User: A tryptophan sits among leucines and arginines in a mostly helical patch on the bacterial ribonuclease VapC. What does a nanobody need to fit there?

The target sequence is: MKYLLDTVVVSEPARPAPDPRAIAWLAAQSPYDLAISALTVGEIQKGIALLPSGRRRTGLEAWLANDLPRQFTGRLLAVDEAVARAWGRLSAAEQRRGRPVPVIDGLLLGTAQVHDLALVTRNEAHFAGRGVPLVNPYSH

The starting nanobody is: QVQLVESGGGLVQPRGSLRLSCAASGFTLIFPIKSWYRQAPGKEREMVSTIDVIDGTTNYSDSVKGRFTISRDNAKNTVYLHMNSLKPEDTAVYYCNAKAGDVSPWGQGTQVTVSS

In silico complex, binder last:
């Protein structure tokens, strides 16, 4: 495992008009190098729950329940005690620097830190300088 | 890396049938659009059929509509092309692709030959 994907990046292939730069980056990776957080699963579930009833929503429910977990077997990372402790240390350090981090973002950074991962995100500026390597597959 | 392996090609008589398989490995389920293309000798590669493996939405080129059926088995990460009423014009190397823009590598494909 090398990379923790955020929700935007992992969702890109399913968008109507995917960004070819992010798709190229994803297609170049070994699947065993990619991880997602349980928080990302929660964000995807929220997005599906907001959709109107129909064939697309039904397909996405099945995909999230069955297909995504199967693809990320052993690489779907929980928010466990180790991640929570890393979050607490990182959150306190950032608060002391006058740069408090939102809880969900701090938990993603803590997950990446515990598992020695780079965070893959479109929002590079938001995470920069917080002690986790970043990859932005949407940049040149 | 995205890895897709085609199989099921062969020699068949006109009006015969074949089923092609596209076995995916790794995380190809993040690429929900799967496609079949074909390339006849001296011609450009052309789209044959697509499927969205999330909701089952399909598309077909006009040349194969009503004769070919694309399907999926998400538990096996496999997409199929069921080809019926085959014609000599269907003779080509058939490729599957995770439609990830222009960046998915092509496999070796599987040869379909319909005798004239």
């Amino acid at each position: 495992m090398k990379y923790l994907l955020d929700t935007v990046v992992v969702s890109e292939p399913a968008r109507p008009a995917p960004d070819p730069r992010a798709i190229a980056w994803l297609a170049a990776q070994s699947p065993y190098d990619l991880a997602i957080s349980a928080l990302t699963v929660g964000e995807i579930q929220k997005g599906i729950a907001l959709l109107p009833s129909g064939r697309r929503r039904t397909g996405l429910e099945a995909w999230l329940a069955n297909d995504l977990p199967r693809q990320f077997t052993g690489r779907l990372l929980a928010v466990d005690e180790a991640v929570a402790r890393a979050w607490g240390r990182l959150s306190a350090a950032e608060q002391r620097r006058g740069r408090p981090v939102p809880v969900i973002d701090g938990l993603l950074l803590g997950t990446a830190q515990v598992h020695d991962l780079a965070l893959v995100t479109r929002n590079e500026a938001h995470f920069a300088g917080r002690g986790v390597p970043l990859v932005n597959p949407y940049s040149h | 890396q995205v890895q897709l392996v085609e199989s099921g090609g062969g020699l068949v008589q006109p009006r015969g049938s074949l089923r092609l398989s596209c076995a995916a490995s790794g995380f190809t389920l993040i690429f929900p659009i799967k496609s079949w293309y074909r390339q006849a000798p001296g011609k450009e590669r052309e789209m044959v059929s697509t499927i969205d493996v999330i909701d089952g939405t399909t598309n077909y080129s006009d040349s194969v509509k009503g004769r070919f059926t694309i399907s999926r088995d998400n538990a096996k990460n496999t997409v199929y092309l069921h080809m019926n009423s085959l014609k000599p014009e269907d003779t080509a190397v058939y490729y599957c692709n995770a439609k990830a823009g222009d960046v998915s590598p092509w496999g070796q494909g599987t040869q379909v030959t319909v005798s004239s």

Expert: Every structure here is predicted, and each verdict on binding is computed from those structures, not measured. Numbering runs sequentially along each chain, without an antibody scheme. At the start, the binder's CDR1 lies against target Pro13, Leu26 and Gln71, while CDR2 meets the stretch from Arg55 to that tryptophan, Trp63.

User: Binder Phe27, in CDR1, rests against target Leu26, Pro31, Leu34 and Gln71. What does Phe27→Leu do?

Expert: It is predicted to be helpful, and this variant becomes the running best. Leucine trades target Leu26 for Phe72, while binder Thr28 and Leu29 gain backbone hydrogen bonds to target Gln71 and Trp63, respectively. The smaller side chain may let the loop settle closer.

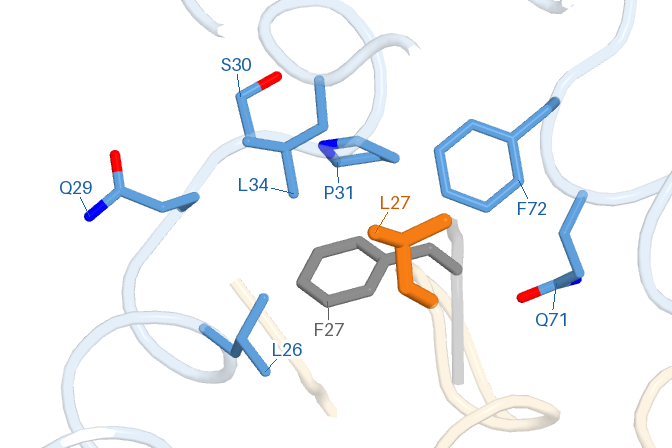
Phe27→Leu, with the old side chain gray, the new one orange, and target residues including Pro31, Leu34 and Phe72 blue. In every panel, a dashed line is a polar contact in that particular model; the text counts only contacts that most of the models share.

User: Binder Ile30 touches target Pro13 and Leu26. What about Ile30→Phe with Leu27→Phe, replacing that new leucine?

Expert: The pair is predicted to be harmful. Phe30 reaches target Trp63, Leu68, Gln71 and Phe72, but Phe27 touches only Leu26 and Leu34, and both new hydrogen bonds disappear. Two rings may crowd the loop out of position.

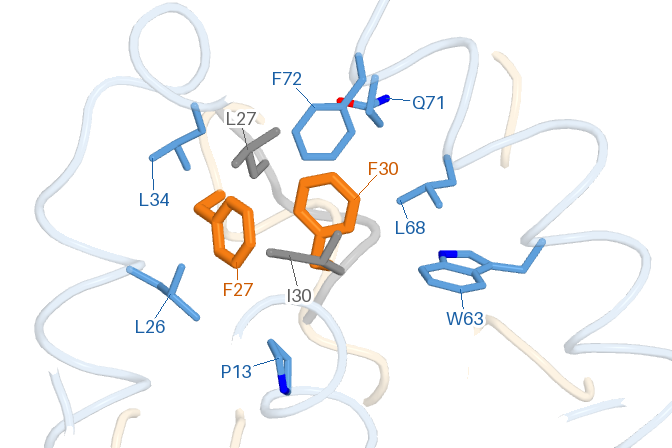
Leu27→Phe and Ile30→Phe with target Leu26, Leu34, Trp63 and Phe72.

User: In CDR2, Asp52 forms a salt bridge with target Arg56, while CDR3's Lys99 has no steady contact. How does Asp52→Ala with Lys99→Val fare?

Expert: This variant is predicted to be very harmful, and no reliable binding arrangement emerges. Losing the salt bridge is a plausible cause, but Lys99 could also support the binder's shape.

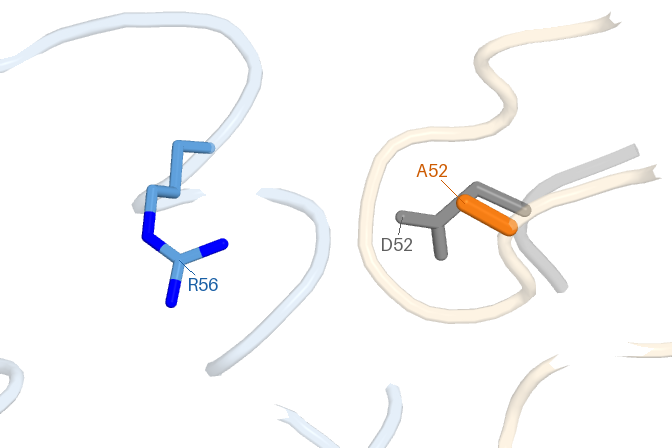
Asp52→Ala beside target Arg56.

User: Binder Leu29 contacts target Trp63, Asp67 and Gln71, and binder Pro32 lies on target Pro13 and Ala14. What follows from Leu29→Ile and Pro32→Arg?

Expert: Together they are predicted to be helpful, and both carry forward. Ile29 holds onto target Gln71, while Arg32 hydrogen-bonds to the backbone of target Ala14, despite approaching the like-charged Arg56. CDR2 gains contacts with target Ala14 and Arg55, so the benefit may involve both loops.

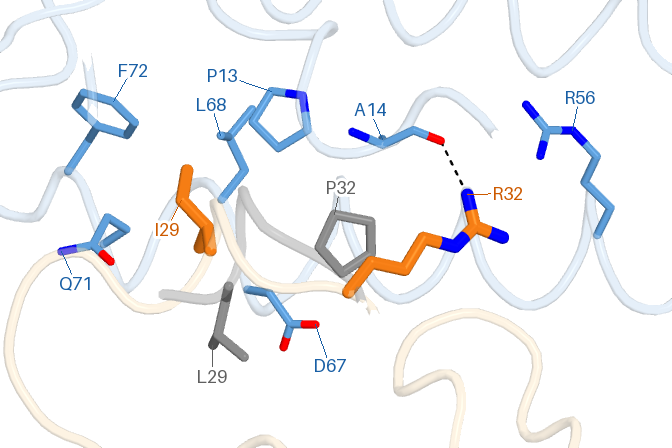
Leu29→Ile and Pro32→Arg with target Ala14, Arg56 and Gln71.

User: Binder Ile29 now packs against and hydrogen-bonds to target Gln71. What about Ile29→Leu alone?

Expert: Reverting is predicted to be harmful. Leucine adds contacts with target Trp63, Asp67 and Leu68, so the contacts do not explain the result. Isoleucine itself matters here, perhaps because branching near the backbone steadies the loop.

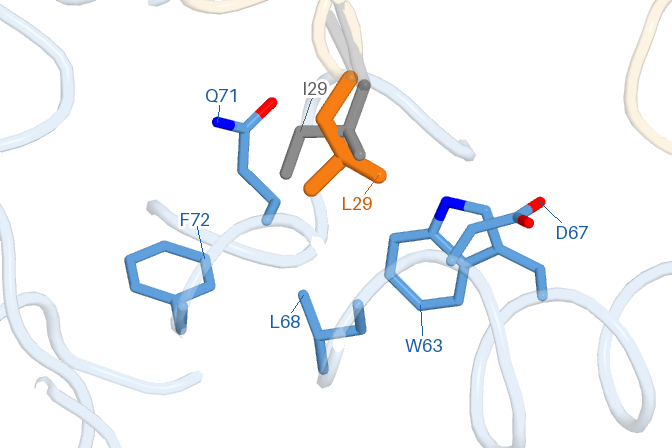
Ile29→Leu with target Trp63, Asp67, Leu68 and Gln71.

User: In CDR2, Val53 has no steady partner, and Gly56 makes a backbone hydrogen bond to target Arg55. How about Val53→Ile and Gly56→Leu?

Expert: These substitutions are predicted to be helpful and join the running best. Leu56 lies against target Arg55, Thr58 and Gly59, whereas Ile53 only grazes Gly59. Binder Ile29 also gains target Trp63 and Asp67. The leucine's added packing probably contributes, though this pair cannot separate the effects.

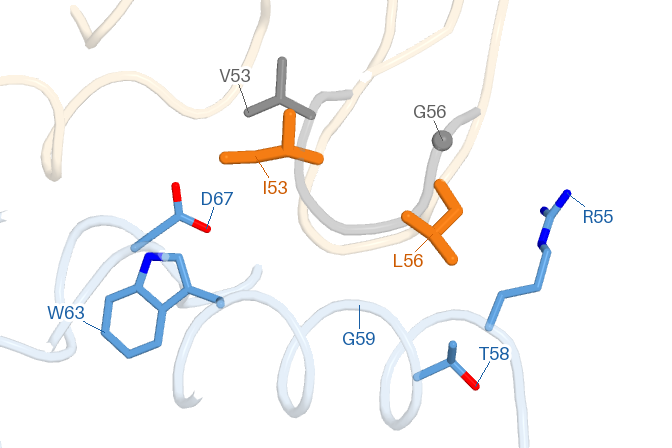
Val53→Ile and Gly56→Leu with target Arg55, Thr58 and Gly59.

User: Binder Leu27 now touches target Ala27 and Pro31, and binder Ile30 meets target Pro13, Leu26 and Ala27. What do Leu27→Asp and Ile30→Phe do?

Expert: They are predicted to be strongly harmful. Asp27 gains a salt bridge to target Arg75, and Phe30 reaches target Leu34, but binder Gly26, Thr28 and Ile29 lose their backbone hydrogen bonds to target Gln71. The charge pair apparently cannot replace that network.

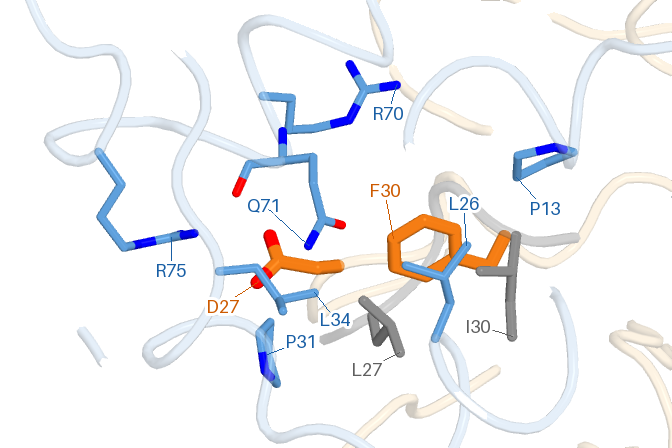
Leu27→Asp and Ile30→Phe with target Leu34, Gln71 and Arg75.

User: And Ile30→Pro alone, replacing that same isoleucine against target Pro13, Leu26 and Ala27?

Expert: Proline is predicted to be harmful. It keeps target Pro13 and reaches Trp63 but leaves Leu26 and Ala27, and binder Gly26 loses its bond to target Gln71. The constrained backbone may reshape CDR1.

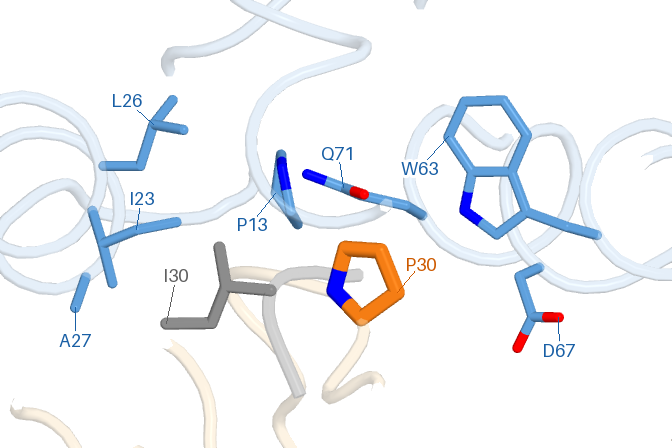
Ile30→Pro with target Pro13, Leu26, Ala27 and Trp63.

User: Binder Gly26 makes that backbone bond to Gln71, and CDR3's Val103 sits on target Ala27. What about Gly26→Pro with Val103→Leu?

Expert: The combination is predicted to be very harmful. Leu103 still meets target Ala27, but Pro26 only brushes target Pro31 and Tyr32, and binder positions 26 and 28 lose their bonds to Gln71. CDR1 may need glycine's flexibility, although neither substitution is isolated.

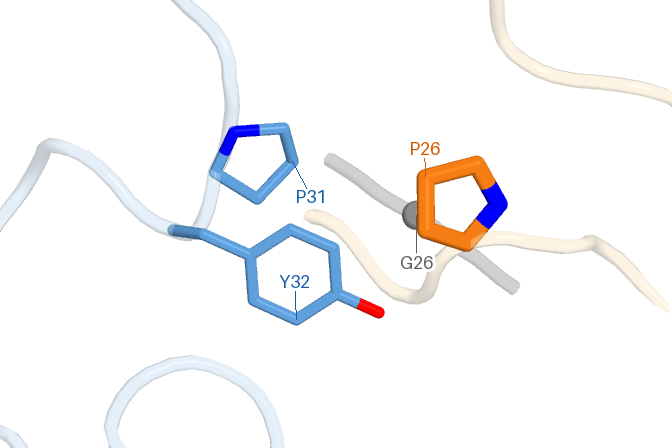
Gly26→Pro with target Pro31 and Tyr32.

User: Binder Leu56 covers target Arg55, Thr58 and Gly59. How does Leu56→Asp compare?

Expert: It is predicted to be harmful. Aspartate scarcely reaches target Arg55 and forms no salt bridge. Despite the nearby positive charge, this spot seems to reward nonpolar bulk.

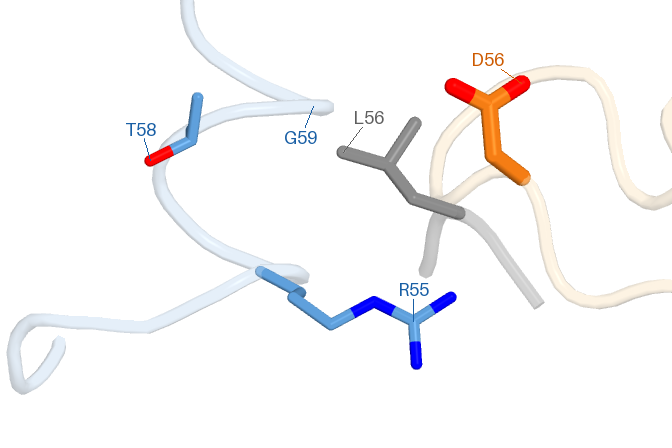
Leu56→Asp with target Arg55, Thr58 and Gly59.

User: What about Val103→Thr, where the binder's valine rests on target Ala27?

Expert: This small change is predicted to be very harmful. Threonine hardly contacts Ala27, and binder Gly26 and Thr28 lose their bonds to target Gln71. Swapping a methyl for a hydroxyl may weaken a nonpolar contact that helps orient the binder.

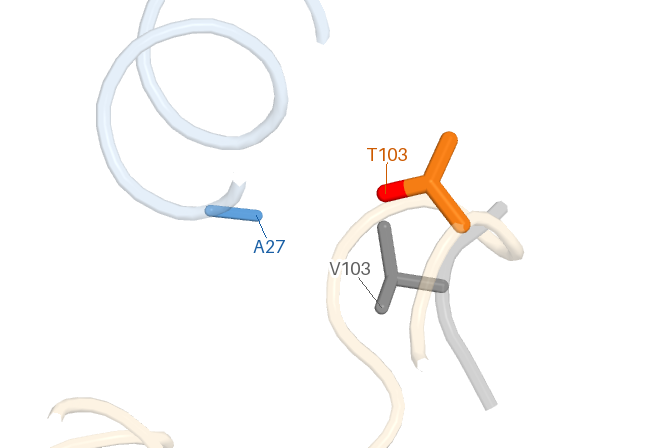
Val103→Thr beside target Ala27.

User: Binder Ser104 has no steady contact. What if Ser104→Asn accompanies Leu56→Gly, taking the leucine off target Arg55, Thr58 and Gly59?

Expert: That variant is predicted to be harmful. Gly56 regains its backbone bond to target Arg55, Asn104 finds no partner, and binder Ile54 loses target Arg56. Lost leucine packing is the likelier cause, consistent with the aspartate result.

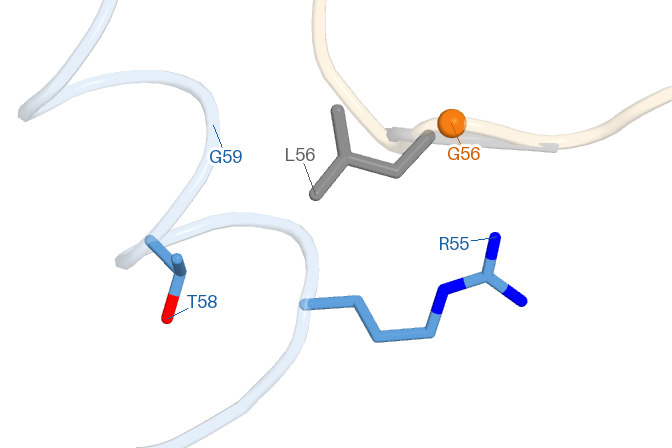
Leu56→Gly with target Arg55, Thr58 and Gly59.

User: Binder Arg32 now bonds to the backbone of target Arg15, near Arg56. Binder Ile54 nestles among target Ala14, Arg56, Leu60 and Trp63. What do Arg32→Asp and Ile54→Leu give?

Expert: They are predicted to be severely harmful, leaving no dependable model of the complex. Aspartate might relieve repulsion, but it cannot donate arginine's hydrogen bond, and leucine may fit the pocket differently. Either could be responsible.

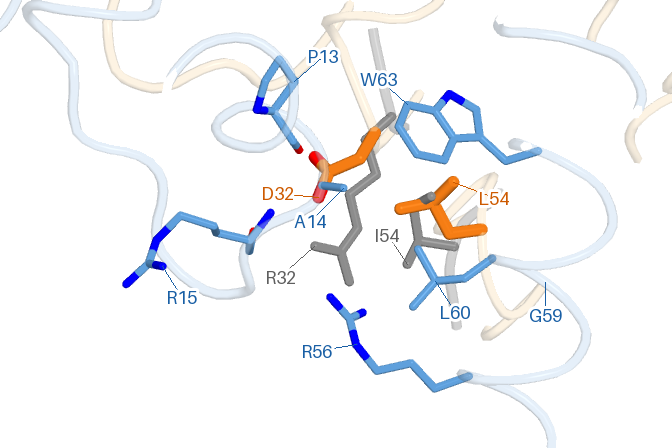
Arg32→Asp and Ile54→Leu with target Arg15, Arg56, Leu60 and Trp63.

User: Binder Ile29 touches target Trp63, Asp67, Leu68 and Gln71. What about Ile29→Arg, with Leu56→Ser at the contact on target Arg55, Thr58 and Gly59?

Expert: This pair is predicted to be very harmful. Arg29 forms a salt bridge with target Asp67 but approaches the positive Arg70 and leaves Trp63 and Leu68. Ser56 has no lasting contact. Lost nonpolar packing in both loops probably outweighs the bridge.

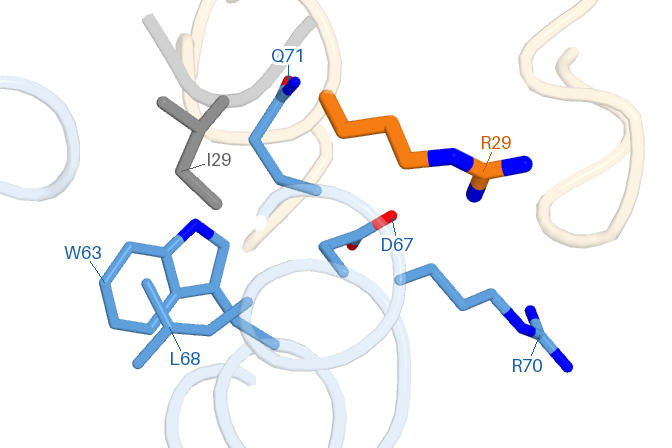
Ile29→Arg with target Trp63, Asp67 and Arg70.

User: Binder Leu27 lies against target Ala27 and Pro31. What does Leu27→Met do?

Expert: It is predicted to be harmless, leaving things about level, so the running best keeps leucine. Methionine touches target Leu26, Pro31, Leu34 and Gln71, suggesting that another flexible, nonpolar side chain serves similarly.

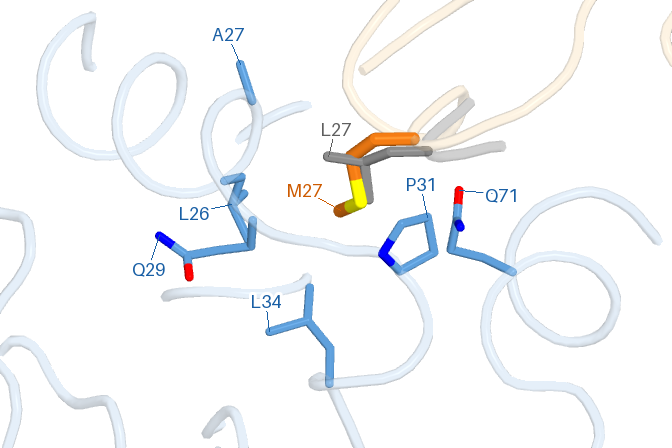
Leu27→Met with target Leu26, Pro31, Leu34 and Gln71.

User: Which design comes out best overall?

Expert: The one carrying Phe27→Leu, Leu29→Ile, Pro32→Arg, Val53→Ile and Gly56→Leu. It is predicted to bind far better than the start, with a confidently modelled interface.

Its sequence is: QVQLVESGGGLVQPRGSLRLSCAASGLTIIFRIKSWYRQAPGKEREMVSTIDIIDLTTNYSDSVKGRFTISRDNAKNTVYLHMNSLKPEDTAVYYCNAKAGDVSPWGQGTQVTVSS

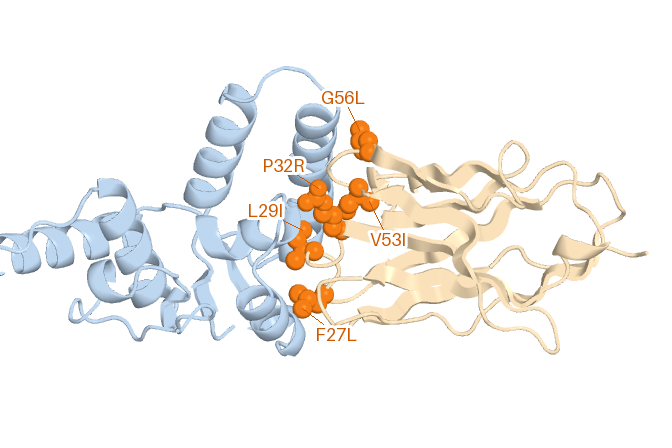
The final complex, with the target pale blue, the binder pale orange, and side chains that differ from the start as orange spheres.

User: So what does this target want from a binder?

Expert: The predictions favor a CDR1 whose backbone hydrogen-bonds to target Gln71 through binder Gly26, Thr28 and Ile29. They prefer leucine or methionine at binder position 27, isoleucine at 29 against target Trp63, and isoleucine at 30. Elsewhere on the binder, they favor leucine at 56 against the target helix and valine at 103. Binder Arg32, Asp52 and Ile54 are worth keeping, though that evidence comes only from paired substitutions.

They disfavor proline at binder positions 26 or 30, phenylalanines at both 27 and 30, and polar or charged replacements at the nonpolar contacts, even when a new salt bridge forms.